Student: The target is an IrrE N-terminal-like domain-containing protein from Eubacteriales. Its largely helical site mixes oily and aromatic side chains, which favour burial, with charged ones, which resist losing their water. How does a nanobody cover such a surface?

The target sequence is: MTNLEHLLELARHEKIMLLYQKLRNCSRDKLLGLYVWDPVAPCIILDESLHHNERLHTCVLAEELGHHFSGIRRNFMITSPGQDRITVSKDETGAMRWATDYLVPDAELMYAVSKLKLRSCWELAEHFQVTQFFMWRKLGFLRTCFRNTGIKVRSRDIFTVEMVPCMEIPAGMAR

The starting nanobody is: QVQLQESGGGLVQPGGSLRLSCAASGTISKLFNYGWYRQAPGKERELVASIRFNDITTYAESVEGRFTISRDNVKNTLYLQMNSLKPEDTAMYYCRDYRTGSWGQGTQVTVSS

Here is the predicted structure of the unmutated complex.
């Protein structure tokens, strides 16, 4: 079972209606997915082009599921230049954190870096079958020691990834 | 929200065995990812074992070959079988549901002669 097949089953389990359409850009950025919250019939709408790019399809679906599981109870639709961008940015971070924690669990990432000796973002992206952008976002979330993982990512680029133990520093001083 | 409750901890001699259980208020499912973590006094919480969909498992180096993570969808329970226990395995053990990020309350394991 692939990650995509798993996420499709997860969406079905959560009774989320999944639709594929040709999505139009509302801004300069290509719109690949939408999550529409509803207490009875939540919906994920994905762009049809994702059928031809399994890895990107997986990452986009995971992010939309992140909106569902991160607990923010509002509609994520139609981008506008002002208010919606601010709201979408906050929600996208939470959704992306959920998605990256789900497809690239901290435990498996630690194993891949420390035991399998995968050292670059692209090596890790290949291992986890995610896009390099998705992996870069995961690594970004680990640059601070604020979770119960006890580790952080020290490297600042995609060519060398190092994971080190968190230092014993009070939480308010770690950033 | 899924609530998790660990059990099965206790006092055991070196070389002994324990089986930890994690009961969920929701469903333990083969579709979801779970993990066992532990925290010894004065140390940070660390991964012990994880299980993802299709029963793909990952173990910390310190427990590989001695510990086994499993789940029973009928009993709605996640397990950690711990064999050949050592004093360094002494810790509070926690289960986690990666789907929701939920943690259990923990169960104490103490290995002493």
């Amino acid at each position: 079972m692939t990650n995509l097949e798993h996420l499709l089953e997860l969406a079905r389990h959560e009774k989320i209606m999944l639709l594929y359409q040709k999505l139009r850009n509302c801004s300069r950025d290509k719109l690949l997915g939408l999550y529409v919250w509803d207490p009875v019939a939540p919906c994920i709408i994905l762009d049809e082009s994702l059928h031809h790019n399994e890895r990107l399809h997986t990452c986009v679906l995971a992010e939309e599921l992140g909106h569902h599981f991160s607990g923010i109870r509002r509609n994520f639709m139609i981008t506008s230049p002002g208010q919606d961008r601010i709201t979408v940015s906050k929600d996208e971070t939470g959704a992306m954190r959920w998605a990256t924690d789900y497809l690239v669990p901290d435990a498996e990432l630690m194993y891949a870096v420390s035991k399998l000796k995968l050292r670059s973002c692209w090596e890790l992206a290949e291992h986890f079958q995610v896009t390099q952008f998705f992996m870069w976002r995961k690594l970004g979330f680990l640059r601070t020691c604020f979770r119960n993982t006890g580790i952080k990512v020290r490297s600042r680029d995609i060519f060398t990834v190092e994971m080190v133990p968190c230092m014993e520093i009070p939480a308010g001083m770690a950033r | 929200q899924v609530q998790l409750q660990e059990s099965g901890g206790g006092l055991v001699q070196p070389g002994g065995s324990l089986r930890l259980s994690c009961a969920a208020s929701g469903t333990i499912s083969k579709l979801f990812n779970y993990g066992w973590y532990r925290q010894a006094p004065g140390k940070e919480r660390e991964l012990v074992a994880s299980i993802r969909f299709n029963d793909i498992t990952t173990y910390a180096e310190s427990v590989e070959g001695r510990f086994t993570i499993s789940r029973d969808n009928v009993k709605n329970t996640l397990y950690l079988q711990m064999n050949s226990l050592k004093p360094e395995d002494t810790a509070m053990y926690y289960c986690r549901d990666y789907r929701t990020g939920s943690w259990g309350q923990g169960t104490q394991v103490t290995v002493s002669s």

Tutor: It needs close packing that still leaves polar groups with partners or water. All structures and binding outcomes here are computed predictions, not measurements. Numbering runs sequentially along each chain, without an antibody scheme, and each round mutates the parent sequence, meaning the best design so far.

Student: Does the R99N variant lose affinity for the target?

Tutor: No, it is predicted to gain affinity. The starting nanobody has no reliable placement, but with Asn99 in CDR3 it settles, forming a backbone hydrogen bond to the target's Trp98. A shorter, uncharged side chain may fit better beside that aromatic residue. R99N enters the parent sequence.

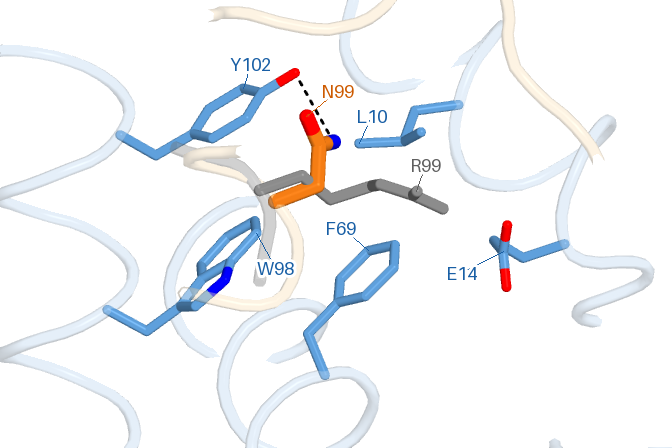
R99N is shown with the old side chain in gray, the new one in orange, and target residues, including Phe69, Trp98 and Tyr102, in blue. Here and below, any dashes link polar atoms that lie close in one sampled model; only those that persist from model to model count as bonds in the text.

Student: Does Y98W with N99F favour or disfavour binding?

Tutor: The pair strongly disfavours predicted binding. In the parent sequence, Tyr98 only grazes the target's Trp98, while Asn99 hydrogen-bonds to it. The variant has no dependable pose. Two enlarged side chains may crowd CDR3, though neither can be blamed alone.

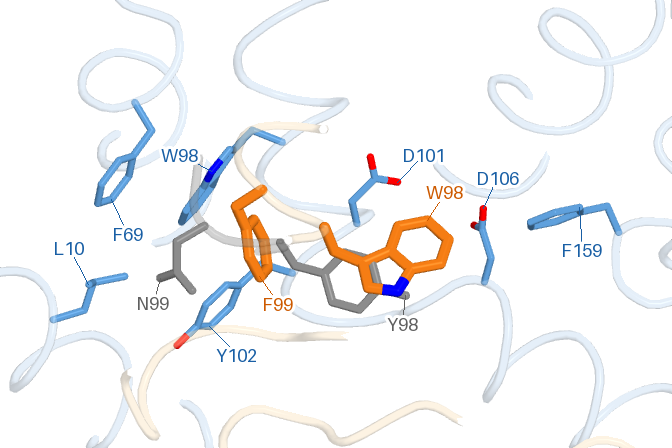
Y98W and N99F are shown with target Phe69, Trp98 and Tyr102.

Student: Is R52D deleterious to binding?

Tutor: Yes, it is predicted to be highly deleterious to this parent sequence. Arg52 in CDR2 hydrogen-bonds to the target's Asn3, and packs against and forms a salt bridge with its Glu108. Aspartate is shorter and oppositely charged, which plausibly explains why no convincing complex emerges.

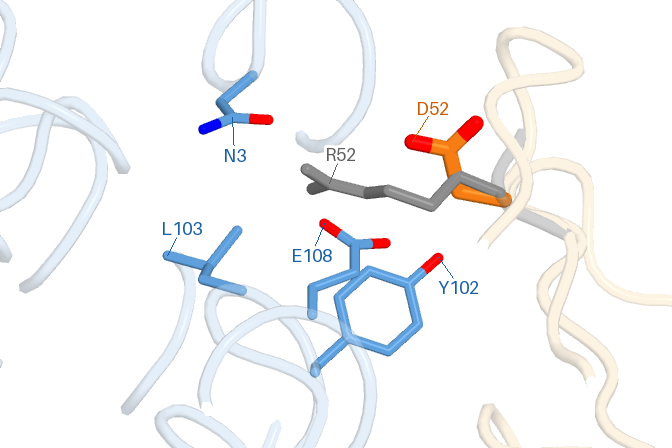
R52D is laid onto the parent pose beside target Asn3 and Glu108.

Student: Does binding get worse or better with F32Y and R52G?

Tutor: Worse, the prediction says, and the placement becomes uncertain. Phe32 in CDR1 rests against the target's Leu10 and His13, where tyrosine would add a polar hydroxyl. Glycine removes the binder's salt bridge to target Glu108 and may loosen CDR2. Either mutation could be responsible.

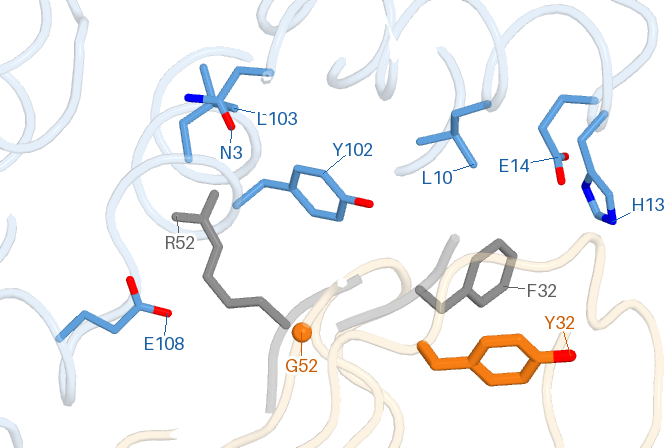
F32Y and R52G are overlaid on the parent pose with target Leu10, His13 and Glu108.

Student: Explain briefly how N54R changes binding.

Tutor: It sharply erodes modelled binding, leaving no trustworthy pose. Asn54 in CDR2 has no consistent target contact at this stage, so the contacts don't explain why a long, positive side chain fares so poorly.

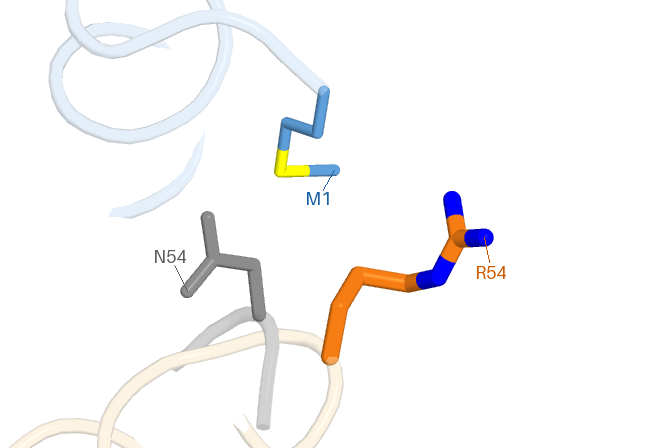
N54R is laid onto the parent pose with target Met1.

Student: Assess whether R52N damages binding.

Tutor: It does; predicted binding suffers greatly, and the nanobody has no clear placement. Asparagine is neutral, so charge repulsion cannot explain every setback at binder position 52. Losing arginine's reach to target Asn3 and Glu108 may be the common cause in this parent sequence.

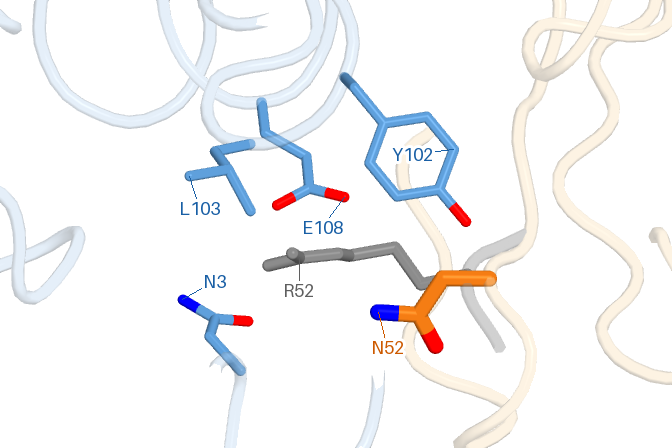
R52N is superimposed on the parent pose near target Asn3 and Glu108.

Student: Does the variant with F53Y and N99W lose affinity?

Tutor: Yes, much of the predicted affinity is lost, along with any reliable pose. Phe53 in CDR2 lies against the target's His6, and Asn99 in CDR3 bonds to its Trp98. A large ring at binder position 99 again accompanies a loss, but the added hydroxyl at 53 could also matter.

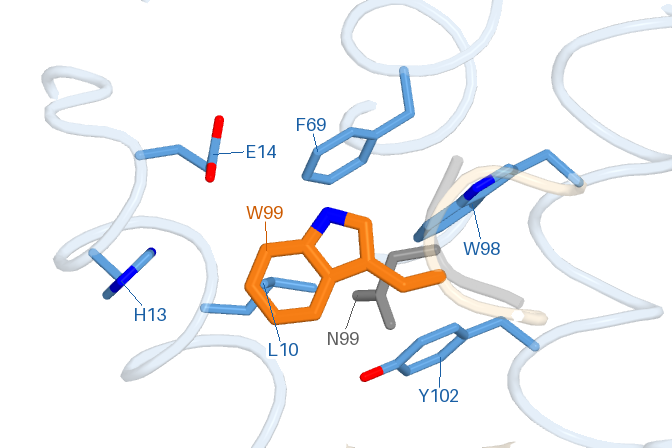
N99W is shown with target Phe69, Trp98 and Tyr102.

Student: Comment on whether L31F with T100S favours or disfavours binding.

Tutor: It favours binding in the prediction. Leu31 in CDR1 packs against the target's His6, Glu9 and His13, with backbone hydrogen bonds to its His6 and Tyr102. Phe31 keeps the Tyr102 bond, leaves His6 and covers target Glu9, Leu10 and His13, perhaps because a broad ring suits that helix face. In CDR3, Thr100 brushes target Phe69, whereas Ser100 has no lasting contact.

The pose also shifts. The binder's Lys30 gains a salt bridge with target Glu9, its Phe32 meets target Phe69, and its Phe53 meets target Asn3. Its Asn33 stops packing against target Tyr102, and its Asn99 loses the backbone bond to target Trp98. Credit cannot be divided between the mutations, and both join the parent sequence.

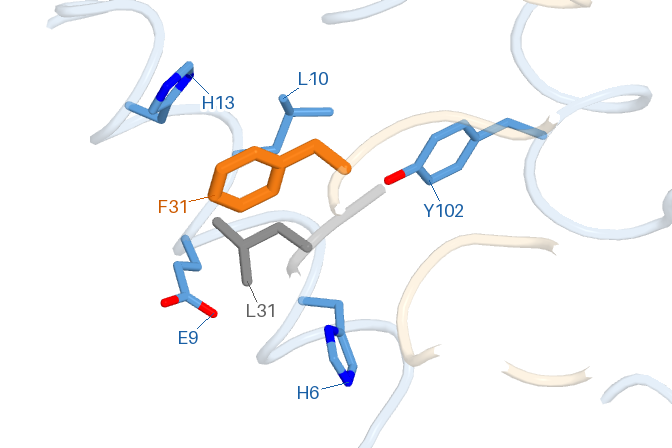
L31F is shown with target His6, Glu9, Leu10, His13 and Tyr102.

Student: Is N33K deleterious to binding?

Tutor: Yes, severely so in the model. Asn33 in CDR1 hydrogen-bonds to the backbone of the target's Tyr102. Lysine is probably too long to reproduce that geometry, and the variant finds no settled position.

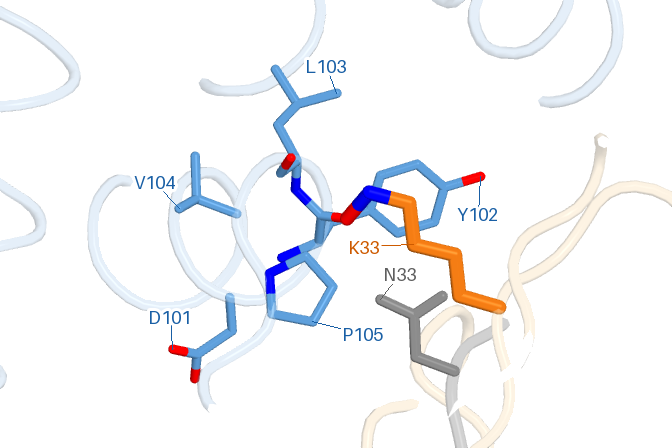
N33K is shown with target Asp101, Tyr102 and Leu103.

Student: Can you tell me whether binding gets worse or better with I56M?

Tutor: Worse, by the prediction. Both isoleucine and the more flexible methionine only skim the target's Glu108 from this CDR2 position. The pose shifts and the binder's Arg52 gains a hydrogen bond to the backbone of target Leu103, so the contacts don't account for the decline.

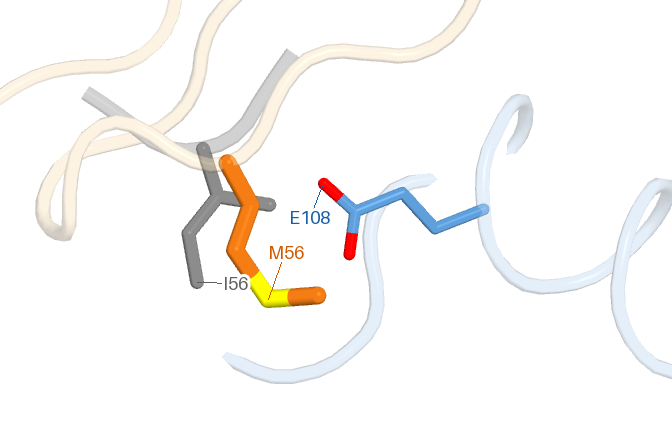
I56M is shown beside target Glu108.

Student: How do N33P and I56T together change binding?

Tutor: They erode computed binding badly, and no credible pose remains. Proline lacks the amide that the binder's Asn33 offers to the backbone of target Tyr102, and it constrains the loop. Threonine makes binder position 56, at the fringe of target Glu108, smaller and more polar. Their effects aren't separated.

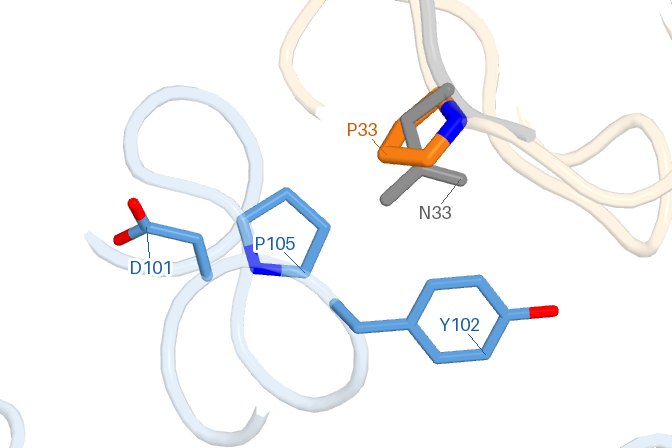
N33P is shown with target Asp101, Tyr102 and Pro105.

Student: Assess whether S50R damages binding.

Tutor: It does; binding is expected to suffer heavily. Ser50 in CDR2 lightly touches the target's Ala107, and with arginine the complex is poorly defined. Despite acidic target residues nearby, there may be no room for so large a side chain.

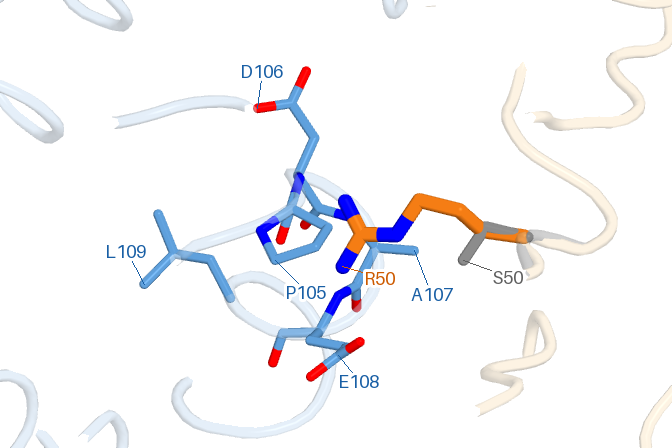
S50R is laid onto the parent pose near target Asp106, Ala107 and Glu108.

Student: Does the variant with Y34M and I56T lose affinity?

Tutor: Yes, predicted affinity falls steeply, with no firm placement. Tyr34 in CDR1 has no regular target contact, and the binder's Ile56 hardly reaches target Glu108, so direct contacts explain little. Tyr34 might support the nanobody's own structure, but I56T is never tested alone.

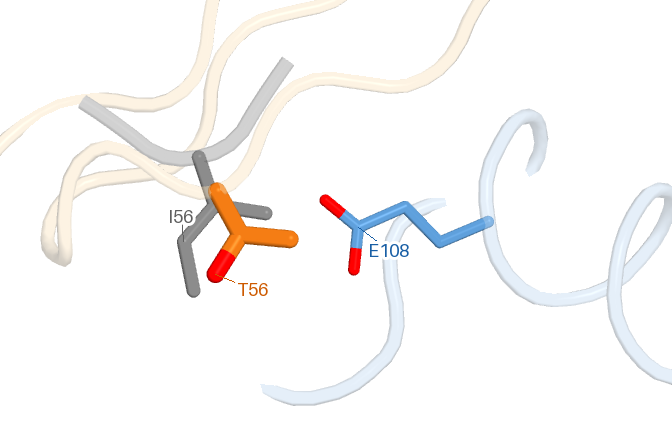
I56T is shown beside target Glu108.

Student: Does R52D, made on the current parent sequence, favour or disfavour binding?

Tutor: It strongly favours predicted binding, and is carried forward. The binder's Arg52 packs against target Pro105 and Glu108, forming a salt bridge with the latter. Asp52 still packs against Glu108, although this brings two negative charges close. The pose shifts, with the binder's Ile56 now resting on Glu108 and its Asn54 no longer packing against target His6.

The contacts don't readily explain so large a gain. The same mutation does badly in round three, before L31F and T100S, so its effect depends on the background. Perhaps the altered pose lets a shorter side chain seat CDR2 better.

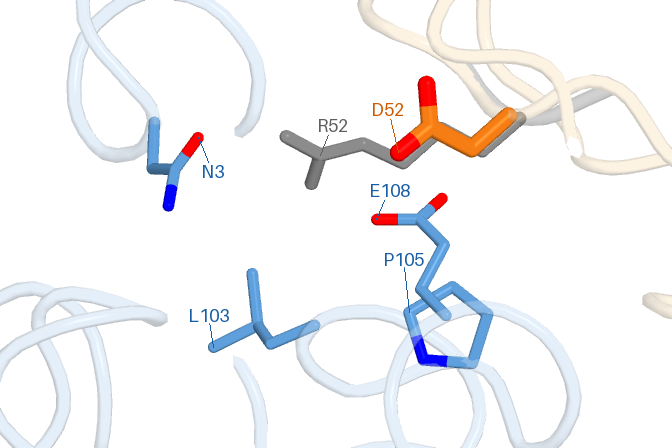
R52D is shown with target Asn3, Leu103, Pro105 and Glu108.

Student: Is F53L deleterious to binding?

Tutor: Yes, it is computed to be very deleterious. Phe53 in CDR2 nestles among the target's Asn3, His6, Tyr102 and Leu103, while the leucine variant has no reliable pose. Leucine is also hydrophobic, so the ring's size and flat shape probably matter.

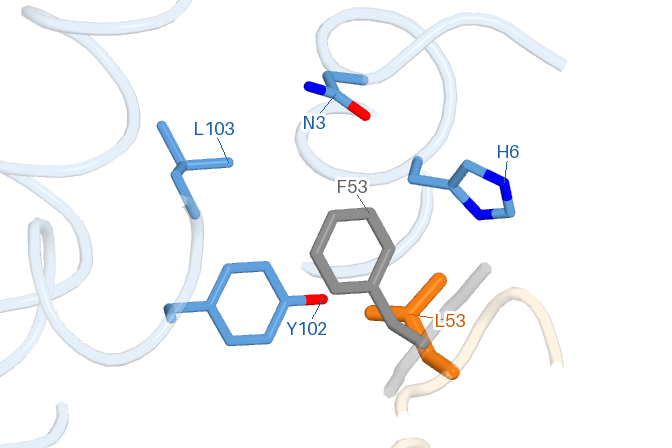
F53L is overlaid on the parent pose among target Asn3, His6, Tyr102 and Leu103.

Student: Does binding get worse or better with D52R and T58S?

Tutor: Far worse in the prediction, with the placement unresolved. D52R undoes the earlier gain, even though it restores a charge opposite to target Glu108. Thr58 in CDR2 packs against the target's Ala107 and Glu108, and serine lacks its methyl group, but that cost isn't isolated.

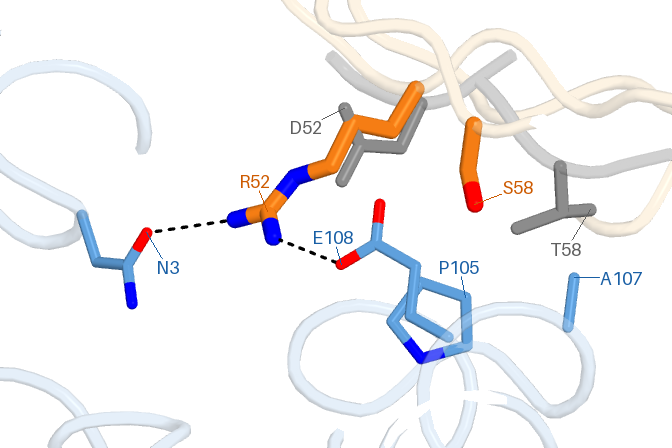
D52R and T58S are shown with target Pro105, Ala107 and Glu108.

Student: Explain briefly how D52H with T58L changes binding.

Tutor: The pair greatly erodes modelled binding and yields no convincing complex. The binder's Asp52 and Thr58 both lie against target Glu108. Bulkier histidine and leucine may hold CDR2 away from that helix, though either could be the cause.

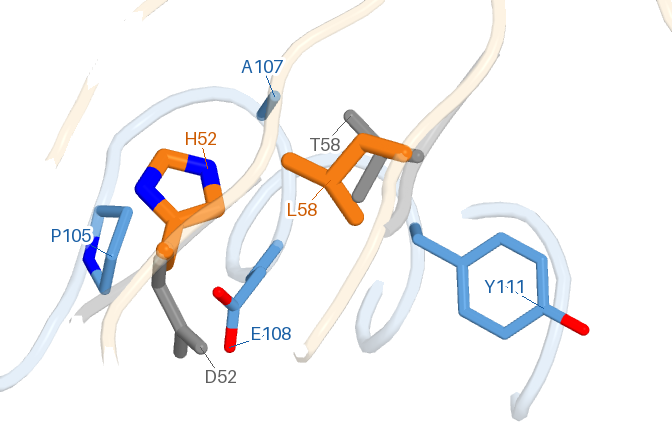
D52H and T58L are laid onto the parent pose near target Ala107, Glu108 and Tyr111.

Student: Which design is best overall?

Tutor: The one carrying L31F, R52D, R99N and T100S. It is predicted to bind far better than the start, with moderate confidence in its interface.

Its sequence is: QVQLQESGGGLVQPGGSLRLSCAASGTISKFFNYGWYRQAPGKERELVASIDFNDITTYAESVEGRFTISRDNVKNTLYLQMNSLKPEDTAMYYCRDYNSGSWGQGTQVTVSS

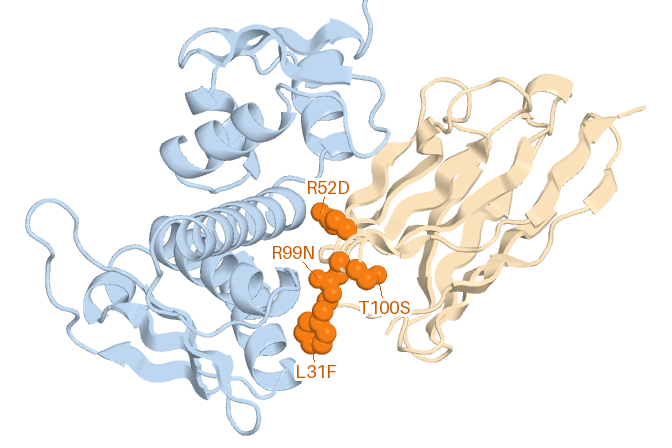
The whole final complex is shown with the target in pale blue, the binder in pale orange and the mutated side chains as orange spheres.

Student: What does this target want from a binder?

Tutor: The predictions favour aromatic packing flanked by short polar side chains. The binder's Phe31 covers target Glu9, Leu10 and His13, its Phe32 meets target Leu10 and Phe69, and its Phe53 spans target Asn3, His6, Tyr102 and Leu103. Binder asparagines supply hydrogen bonds: Asn33 to the backbone of target Tyr102, Asn54 to target Asn3 and His6, and Asn99 to target Trp98, alongside packing against target Phe69.

Around the target's Ala107 and Glu108, the favoured binder residues are Asp52, Ile56 and Thr58, with aspartate preferred only once Phe31 and Ser100 are present. Salt bridges join binder Lys30 to target Glu9 and framework Glu61 to target Lys115, though neither is tested by mutation.

The predictions discourage long, positive side chains at binder positions 33, 50, 54 and 99, leucine at 53 and methionine at 56. Large rings at 99 also look unfavourable, on evidence from paired mutations only. Here they appear to reward overall fit more than any single charge pair, so a rejected mutation can merit another try after the pose changes.